A small helical binder meets an arginine-rich patch

Our target is the DUF7793 domain-containing protein from Actinomycetota; the sequence shown may be one domain of it. The site poses a mixed chemical problem. Target arginines Arg71, Arg74, Arg99 and Arg104 make it strongly positive, yet the acids Glu95 and Asp103 sit close by, and between them lies a greasy stretch of Pro97, Ile100 and Leu101, with Pro67 and Tyr68 alongside. A binder has to match charge in some places and bury nonpolar surface in others. Structures and outcomes here are all computed, not measured, so whether any design really binds is unknown.

The target sequence: MEEAPPVLYTGHHPPGMTLTRFGDGVIYMVADDGLVLDEKAARELRVQLATVTRRPYVVVSDLRGVPYIDREARALFADDDNGTVLATAVIAGSEGPIRILADRWQADNVVERPVAVFEGPDAALAWGHATAADLRAAGKLPGEAG

The binder we start from, 78 residues long: SEEDELDEALRVLFEVNEKIKNGIEVEDEDYESLRKVARFGKRTPDKQLTRNVKKALKRFYRLMGGSGAIAEILEILN

Computed backbone of the complex, before any changes:
């Protein structure tokens, strides 16, 4: 029997993301089909994530619905977000503009924190939960029960 | 700069993808823009970027049911 972390919250948020918070400190984001992430949208998402949790987290971002992310939004995502985002998985599929971006972003950021790119959600979520467990064992990710 | 060229490449790939998705004719100007993307993909020292540009162009080839223009553009990356 596989033990899944409890879902503490799920909801649809501007600018077009479904956000799911797991009890182990993973935030799962799924972008609506057709969501263009410009600077305004990226800032809105940052505000919305703050309403879902005030604690550091591992994020798993399903961006397969996102056809384009502009330069300003990419800069915001590369920022540490005040130490809030401890690790990132991006679901970008196997090809297309978002895969190009995700691979470049991974190459630019992997030295500073755990970063991974996936074709689909199953492997990404498994990685996210395992990474959250490692961070918790290292004392970097507090438990939600506390 | 390379970041400016990457931004332009991503914009071109996005715009052409939207045309194909919506059944809008891909025009000569679009093919010229795609040639610039391919030349950027060829020049970059980032081999993963080169591979991903090639994949994106191959996807357009498939989605258009074959295209002599896209096939010629892909030759730039060889």

In the starting model, binder helix 1 brings acids to the arginines: Glu2 and Glu3 pair with Arg104, and Asp4 and Asp7 with Arg71, Asp7 also reaching Arg74. Leu10 covers Pro97, Ile100 and Leu101, while Phe14 sits on Pro67 and Tyr68. From helix 3, Asn52 hydrogen-bonds to Asp103, and Arg59 and Arg62 pair with Glu95.

We begin on helix 1 with L6D/R11F. Leu6 rests against target Arg104, and Arg11 only grazes Tyr68. Under L6D/R11F, predicted binding to the target is worse, so the start remains the current lead. The model settles on no reliable placement, leaving no new contacts to read. One inference is that Asp6 gives up useful nonpolar bulk.

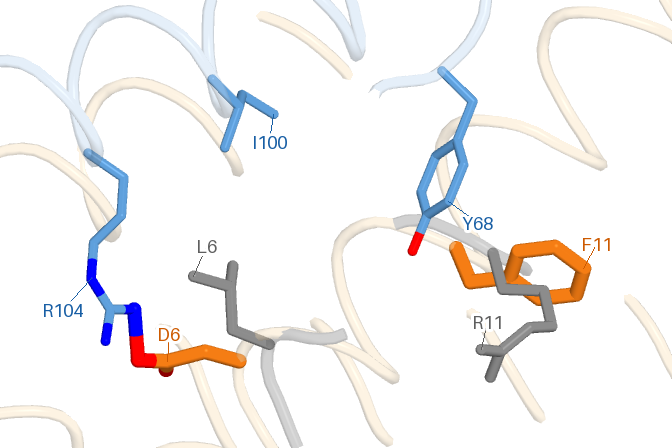
Close-up of L6D and R11F, with target residues Tyr68, Ile100 and Arg104; the old side chain is gray, the new one orange and the target blue. Throughout, dashed lines are the polar contacts of just the one model drawn; the text follows the consensus of the predictions, so the two can differ.

Now helix 3, with Q48R/V53N/R62Y. Gln48 lies on target Asp103, Val53 lightly touches Ile100, and Arg62 pairs with Glu95. With these mutations introduced, the predicted affinity of the binder for the target falls, and the lead stays. Again the pose is uncertain. Tyrosine cannot replace the positive charge of Arg62, which may contribute, though three changes arrive together.

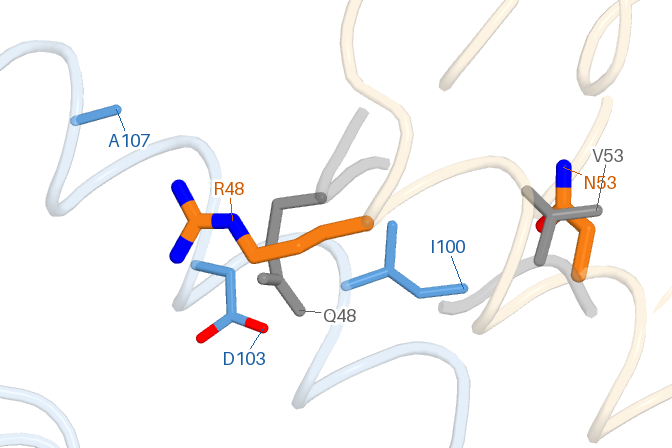
Close-up of Q48R and V53N, with target residues Ile100, Asp103 and Ala107.

The next design is R11Y/R59N. Arg11 still only grazes target Tyr68; Arg59 lies along Glu95 and forms a salt bridge with it. If R11Y/R59N were made, binding would probably be much improved, by prediction, and this becomes the current lead. Tyr11 now packs against Tyr68, and Asn59 keeps contact with Glu95 without the charge pair. Binder Asp46 gains a salt bridge to Arg104, while Arg62 loses its own to Glu95. Aromatic contact at Tyr68 is a plausible part of the gain, but the pair is not separated.

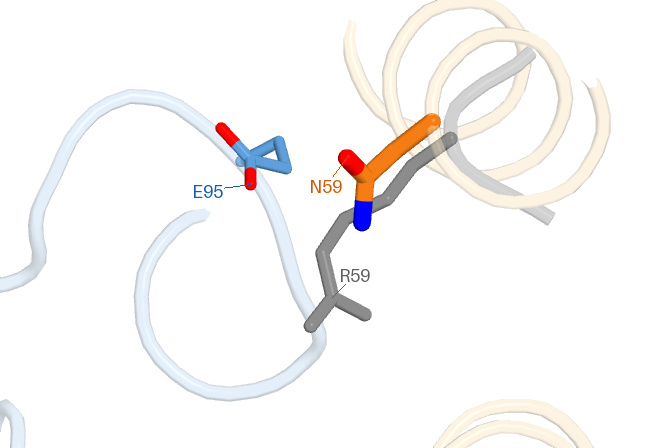
Close-up of R59N, with target residue Glu95.

On that lead we try N52D/K55R. Asn52 packs on target Ile100 and hydrogen-bonds to Asp103; Lys55 lightly touches Ser94 and Glu95. Scoring of N52D/K55R places its predicted binding below the current lead, which stays. Asp52 now faces Asp103, like charge against like. Arg55 hydrogen-bonds to the backbone of Ser94 and packs on Glu95, but comes near Arg99. Repulsion at either place could explain the loss.

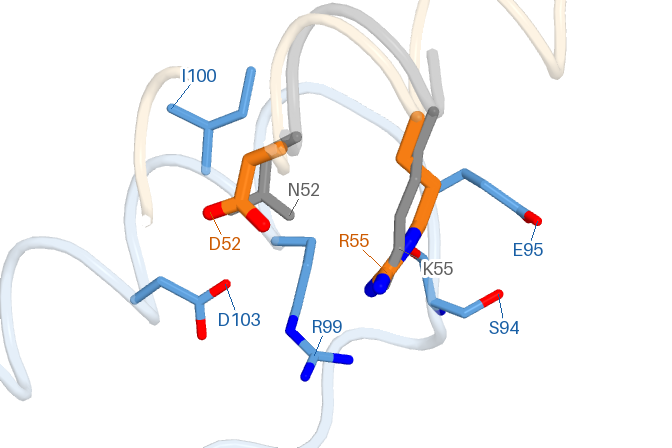
Close-up of N52D and K55R, with target residues Ser94, Glu95, Arg99, Ile100 and Asp103.

Consider E3D/L49V. Glu3 pairs with target Arg104, and Leu49 makes slight contact with Ile100 and Arg104. The computed verdict on this change: neutral for binding, about level with the lead, which we keep. Asp3 retains the salt bridge, and Val49 packs on Ile100. Elsewhere small contacts are traded, with Leu10 leaving Ile100 as Leu6 and Gln48 reach it. Preserving the acid's charge probably helps keep things even.

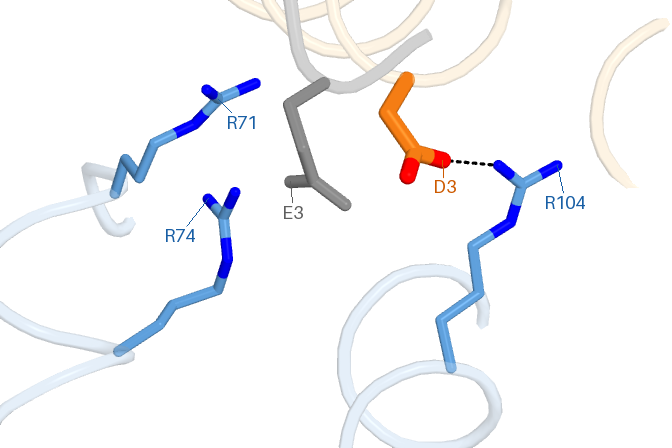
Close-up of E3D, with target residues Arg71, Arg74 and Arg104.

The same position returns in E3N/L13F. Glu3 still holds target Arg104 in the lead, and Leu13 packs on Pro97. Given E3N/L13F, the model would expect binding that is greatly diminished; the lead is unchanged. No dependable pose emerges. Asparagine is neutral, so a lost charge pair is a fair suspicion, but the larger Phe13 could equally be to blame.

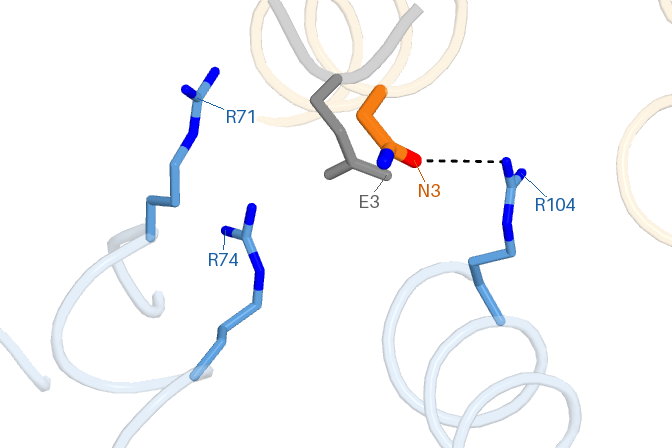
Close-up of E3N, with target residues Arg71, Arg74 and Arg104.

Next comes L6F/L10T/L63D. Leu6 packs on target Arg104, Leu10 covers Pro97, Ile100 and Leu101, and Leu63 has no steady target contact. Under these mutations, predicted binding is better, and the design becomes the current lead. Phe6 spans Ile100, Leu101 and Arg104. Thr10 still packs on Ile100 and Leu101 and adds a hydrogen bond to Tyr68. Asp63 remains without target contact. Losses elsewhere include the Asp46 salt bridge with Arg104. The broader reach of Phe6 suggests one reason for the gain, though the three changes are not tested apart.

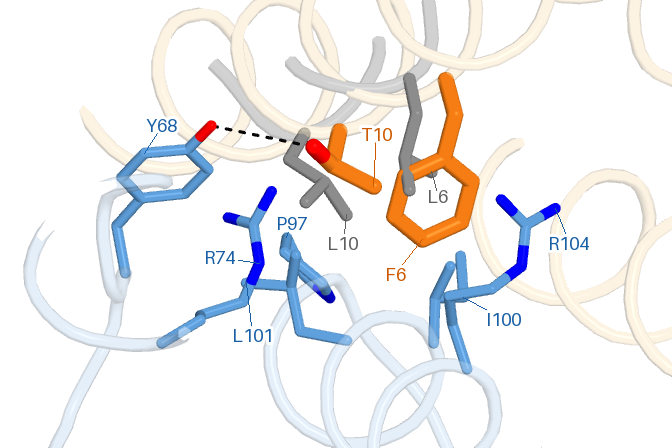
Close-up of L10T and L6F, with target residues Tyr68, Arg74, Pro97, Ile100, Leu101 and Arg104.

We turn to two acids with D4S/D7P. Asp4 pairs with target Arg71, and Asp7 with both Arg71 and Arg74. With D4S/D7P introduced, the predicted affinity falls steeply, and the lead holds. The pose is not trustworthy. Neither serine nor proline carries a negative charge, so the arginines probably lose their partners.

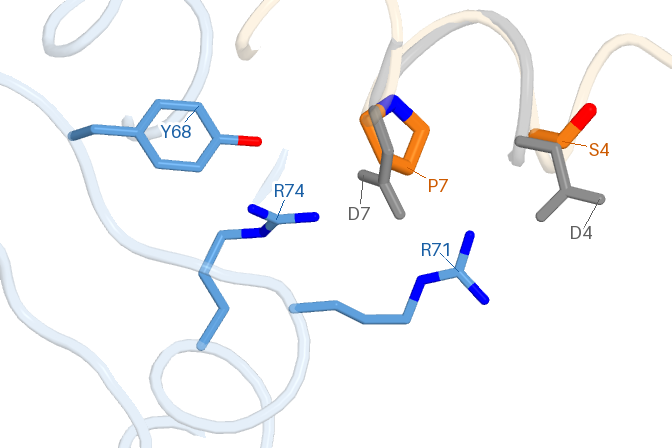
Close-up of D7P and D4S, the variant laid onto the earlier design's pose, with target residues Tyr68, Arg71 and Arg74.

In E3L/N59E, the starting contacts are modest: Glu3 now only brushes target Arg71, and Asn59 hydrogen-bonds to Glu95. If E3L/N59E were made, binding would probably be compromised, the prediction says, so the lead stays. Leu3 does pack on Arg71, but Glu59 sits near Glu95, and that like-charge clash is a likely cost.

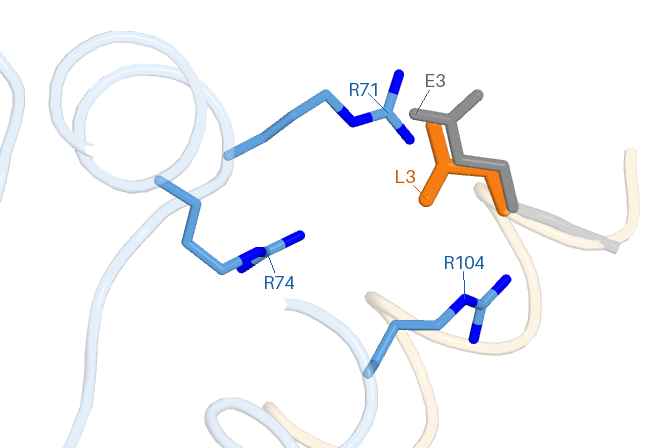
Close-up of E3L, with target residues Arg71, Arg74 and Arg104.

Now E2L/D7K. Glu2 pairs with target Arg104, and Asp7 with Arg71 and Arg74. Scoring places this design's predicted binding far below the current lead, which remains. Leu2 finds no steady contact, and Lys7 packs on Tyr68. Glu3 picks up Tyr68 and Arg74, but Asp4 loses Arg71 and Thr10 loses its hydrogen bond to Tyr68. Putting a positive lysine where an acid faced two arginines is probably unfavorable.

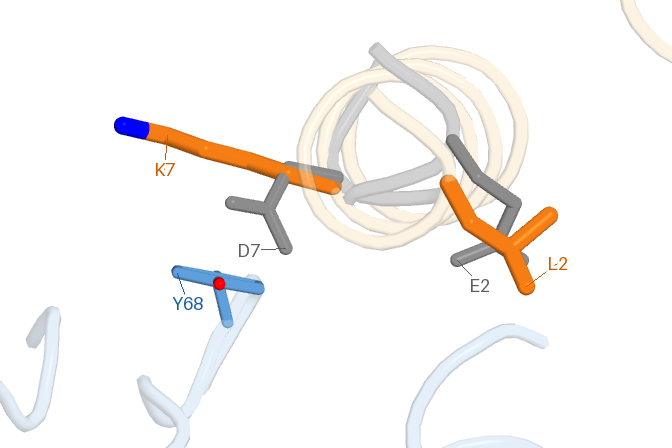
Close-up of D7K and E2L, the old binder laid onto the new pose, with target residue Tyr68.

Then E3Q/F14L. Glu3 grazes target Arg71, while Phe14 packs on Val36, Pro67, Tyr68 and Pro97. The computed verdict is strongly destabilizing for binding, and the lead is kept. With no settled pose, we can only infer that the smaller, non-aromatic leucine fills this pocket less well.

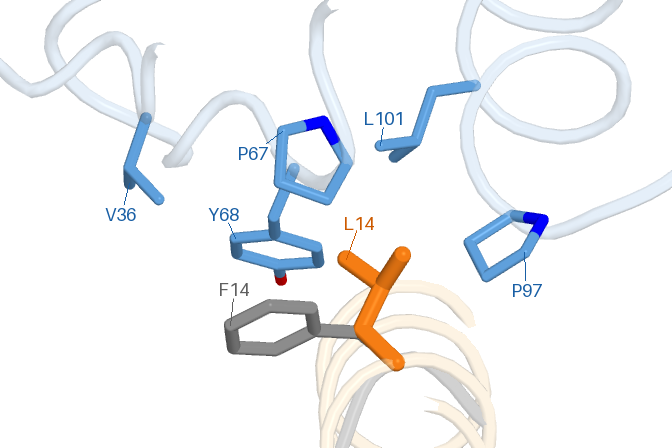
Close-up of F14L, the variant laid onto the earlier design's pose, with target residues Val36, Pro67, Tyr68, Pro97 and Leu101.

The pair E3V/K55I touches both helices. Glu3 brushes target Arg71; Lys55 hydrogen-bonds to the backbone of Ser94 and packs on Glu95. Given E3V/K55I, the model would expect diminished binding, and the lead stands. Val3 still only brushes Arg71. Ile55 keeps Glu95 but cannot make the hydrogen bond, a likely loss of polar contact.

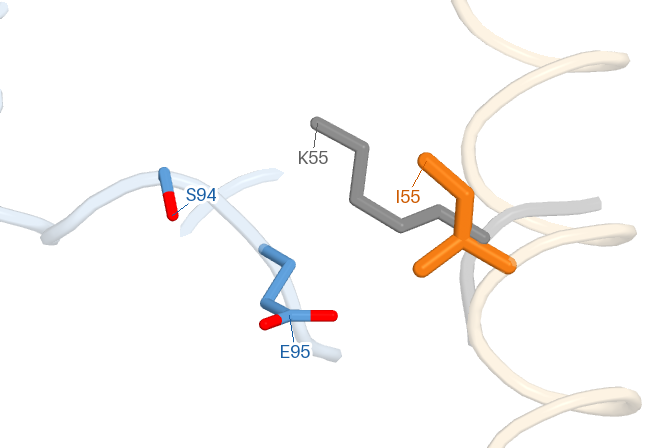
Close-up of K55I, with target residues Ser94 and Glu95.

D7P comes back with a different partner, as D7P/Q48S. Asp7 pairs with target Arg71 and Arg74; Gln48 slightly touches Asp103. Under D7P/Q48S, predicted binding is much worse, and the lead stays. The pose is again unresolved. Losing the charge at position 7 is the natural suspect, since that change is shared with D4S/D7P, but neither design isolates it.

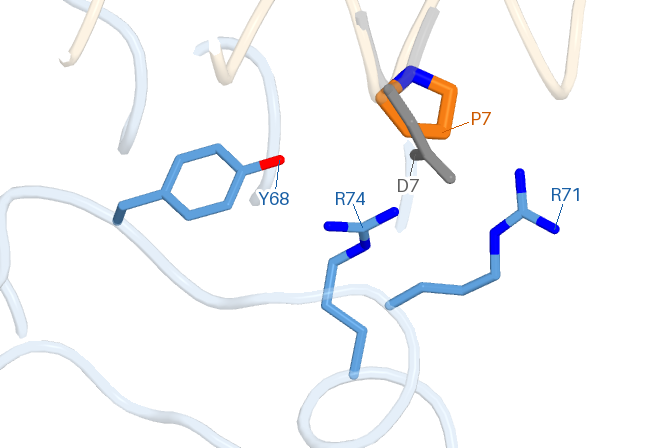
Close-up of D7P, the variant laid onto the earlier design's pose, with target residues Tyr68, Arg71 and Arg74.

Next, N59R/F60I. Asn59 hydrogen-bonds to target Glu95, and Phe60 has no steady target contact. With N59R/F60I introduced, the predicted affinity rises sharply, making this the current lead. Arg59 packs on Glu95, and Ile60 still touches nothing steadily. Arg62 regains its salt bridge with Glu95, Lys21 forms one with Asp33, and Leu13 packs on Pro97. Positive charge near Glu95 plausibly helps, though the role of Ile60 is unclear.

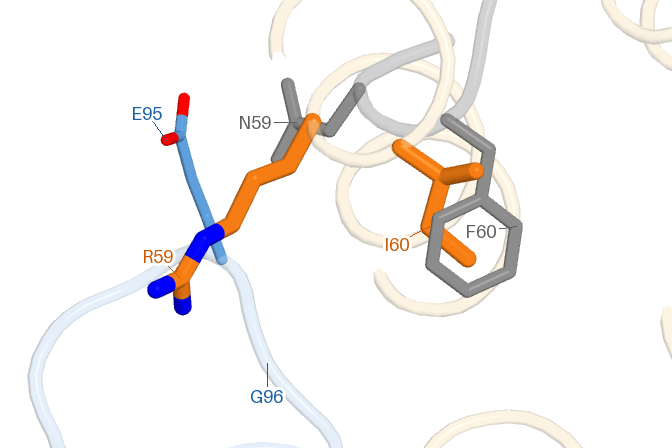
Close-up of N59R and F60I, with target residues Glu95 and Gly96.

From there, F6M/F14I. Phe6 covers target Ile100, Leu101 and Arg104; Phe14 covers Val36, Pro67 and Tyr68. If F6M/F14I were made, binding would probably be badly compromised, by prediction. The lead stays, and no firm pose appears. Both changes remove an aromatic ring, which may be the common fault.

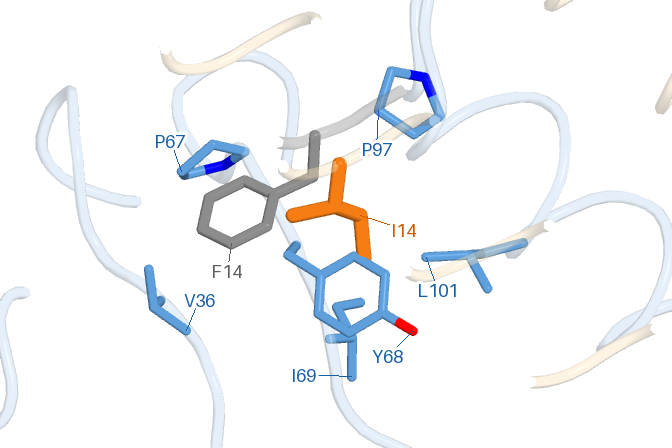
Close-up of F14I, the variant laid onto the earlier design's pose, with target residues Val36, Pro67, Tyr68, Ile69, Pro97 and Leu101.

F6M meets another partner in F6M/Y11I. Phe6 has the contacts just described, and Tyr11 packs on target Tyr68. Scoring places predicted binding far below the current lead, which remains. Met6 keeps Ile100 and Arg104 but loses Leu101; Ile11 still packs on Tyr68, and Thr10 adds Pro97. Lost aromaticity may matter, but these contacts alone don't account for so large a drop.

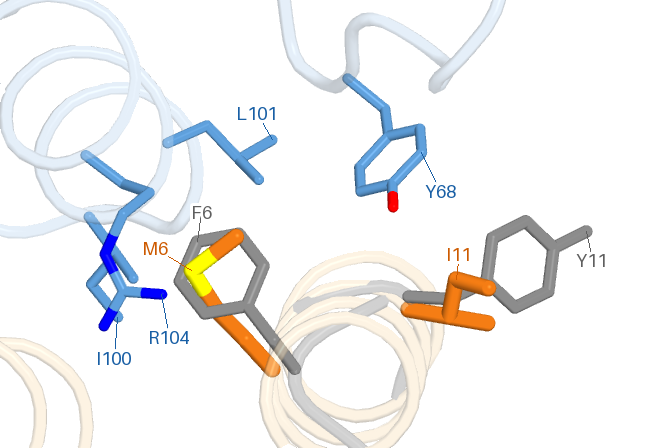
Close-up of F6M and Y11I, with target residues Tyr68, Ile100, Leu101 and Arg104.

Helix 3 gets L49Q/V53Q/A56M. All three old residues make only light contact: Leu49 with target Ile100 and Arg104, Val53 with Ile100, Ala56 with Glu95 and Ile100. The computed verdict is strongly destabilizing for binding, so the lead holds. The pose is unreliable; added polarity beside Ile100 is one possible cause.

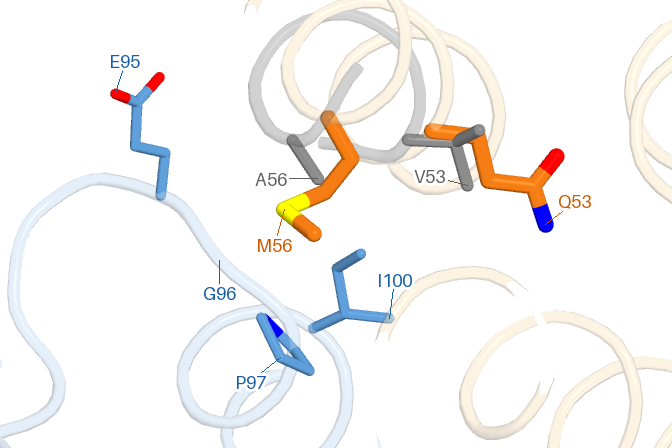
Close-up of A56M and V53Q, with target residues Glu95, Gly96, Pro97 and Ile100.

Then F6L/A56M. Phe6 packs on target Ile100, Leu101 and Arg104, and Ala56 lightly touches Glu95 and Ile100. Given F6L/A56M, the model would expect greatly diminished binding, and the lead is unchanged. Leu6 loses Ile100, while Met56 packs on Gly96 and Pro97. Asp46 gains Arg104, but Thr10 loses its hydrogen bond to Tyr68 and Leu13 leaves Pro97. The bulkier Met56 may disturb the fit, or Leu6 may fill too little space.

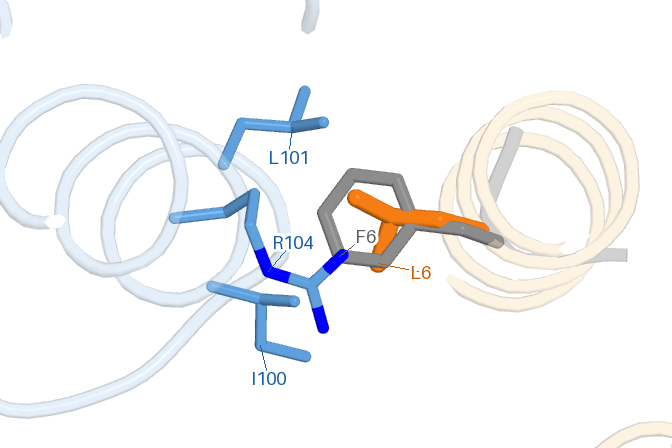
Close-up of F6L, with target residues Ile100, Leu101 and Arg104.

Finally, T10G/R62L. Thr10 hydrogen-bonds to target Tyr68 and packs on Ile100 and Leu101; Arg62 pairs with Glu95. Under T10G/R62L, predicted binding is much worse, and the lead stays. No confident arrangement forms. Glycine has no side chain to make those contacts and leucine has no charge, so either loss could contribute.

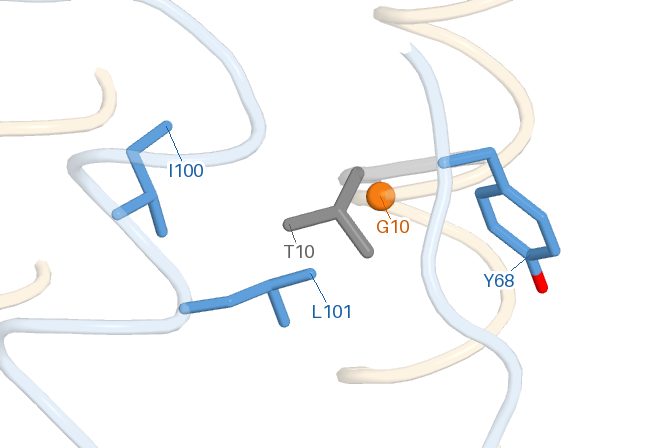
Close-up of T10G, with target residues Tyr68, Ile100 and Leu101.

The overall best is therefore the design that N59R/F60I produced, predicted to bind far better than the start. It differs from the start by L6F, L10T, R11Y, F60I and L63D; position 59 is back to arginine.

The best design: SEEDEFDEATYVLFEVNEKIKNGIEVEDEDYESLRKVARFGKRTPDKQLTRNVKKALKRIYRDMGGSGAIAEILEILN

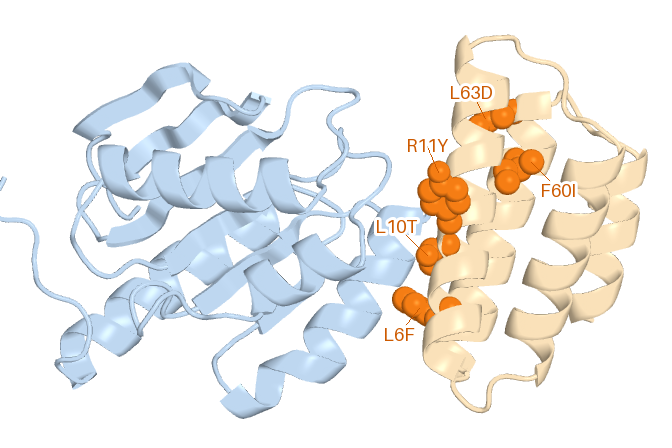
The whole final complex, target pale blue and binder pale orange, with side chains that differ from the start as orange spheres.

So what does this target want? The predictions favor acids on binder helix 1 facing the target's arginines: Glu2 toward Arg104, Asp4 toward Arg71, and Asp7 toward Arg71 and Arg74. Every design that replaces Asp7 scores far worse, though always with a companion change. At position 3 aspartate is tolerated, while the neutral replacements all sit in weaker designs.

Along the same helix, they favor aromatics at 6, 11 and 14, covering Ile100 and Leu101, Tyr68, and the Val36–Pro67–Tyr68 surface respectively. Smaller or non-aromatic replacements for these three appear only in losing designs, again never alone. Threonine at 10 serves both Tyr68 and the greasy patch.

On helix 3, positive charge suits Glu95, through Arg62 and probably Arg59; asparagine at 59 also appears in an improved pair, but glutamate there is best avoided. Asn52 suits Asp103 better than an acid seems to, and Lys55 is worth keeping. Near Ile100, be wary of polar swaps at 49 and 53 and of extra bulk at 56, remembering that these warnings come from combined changes and remain predictions.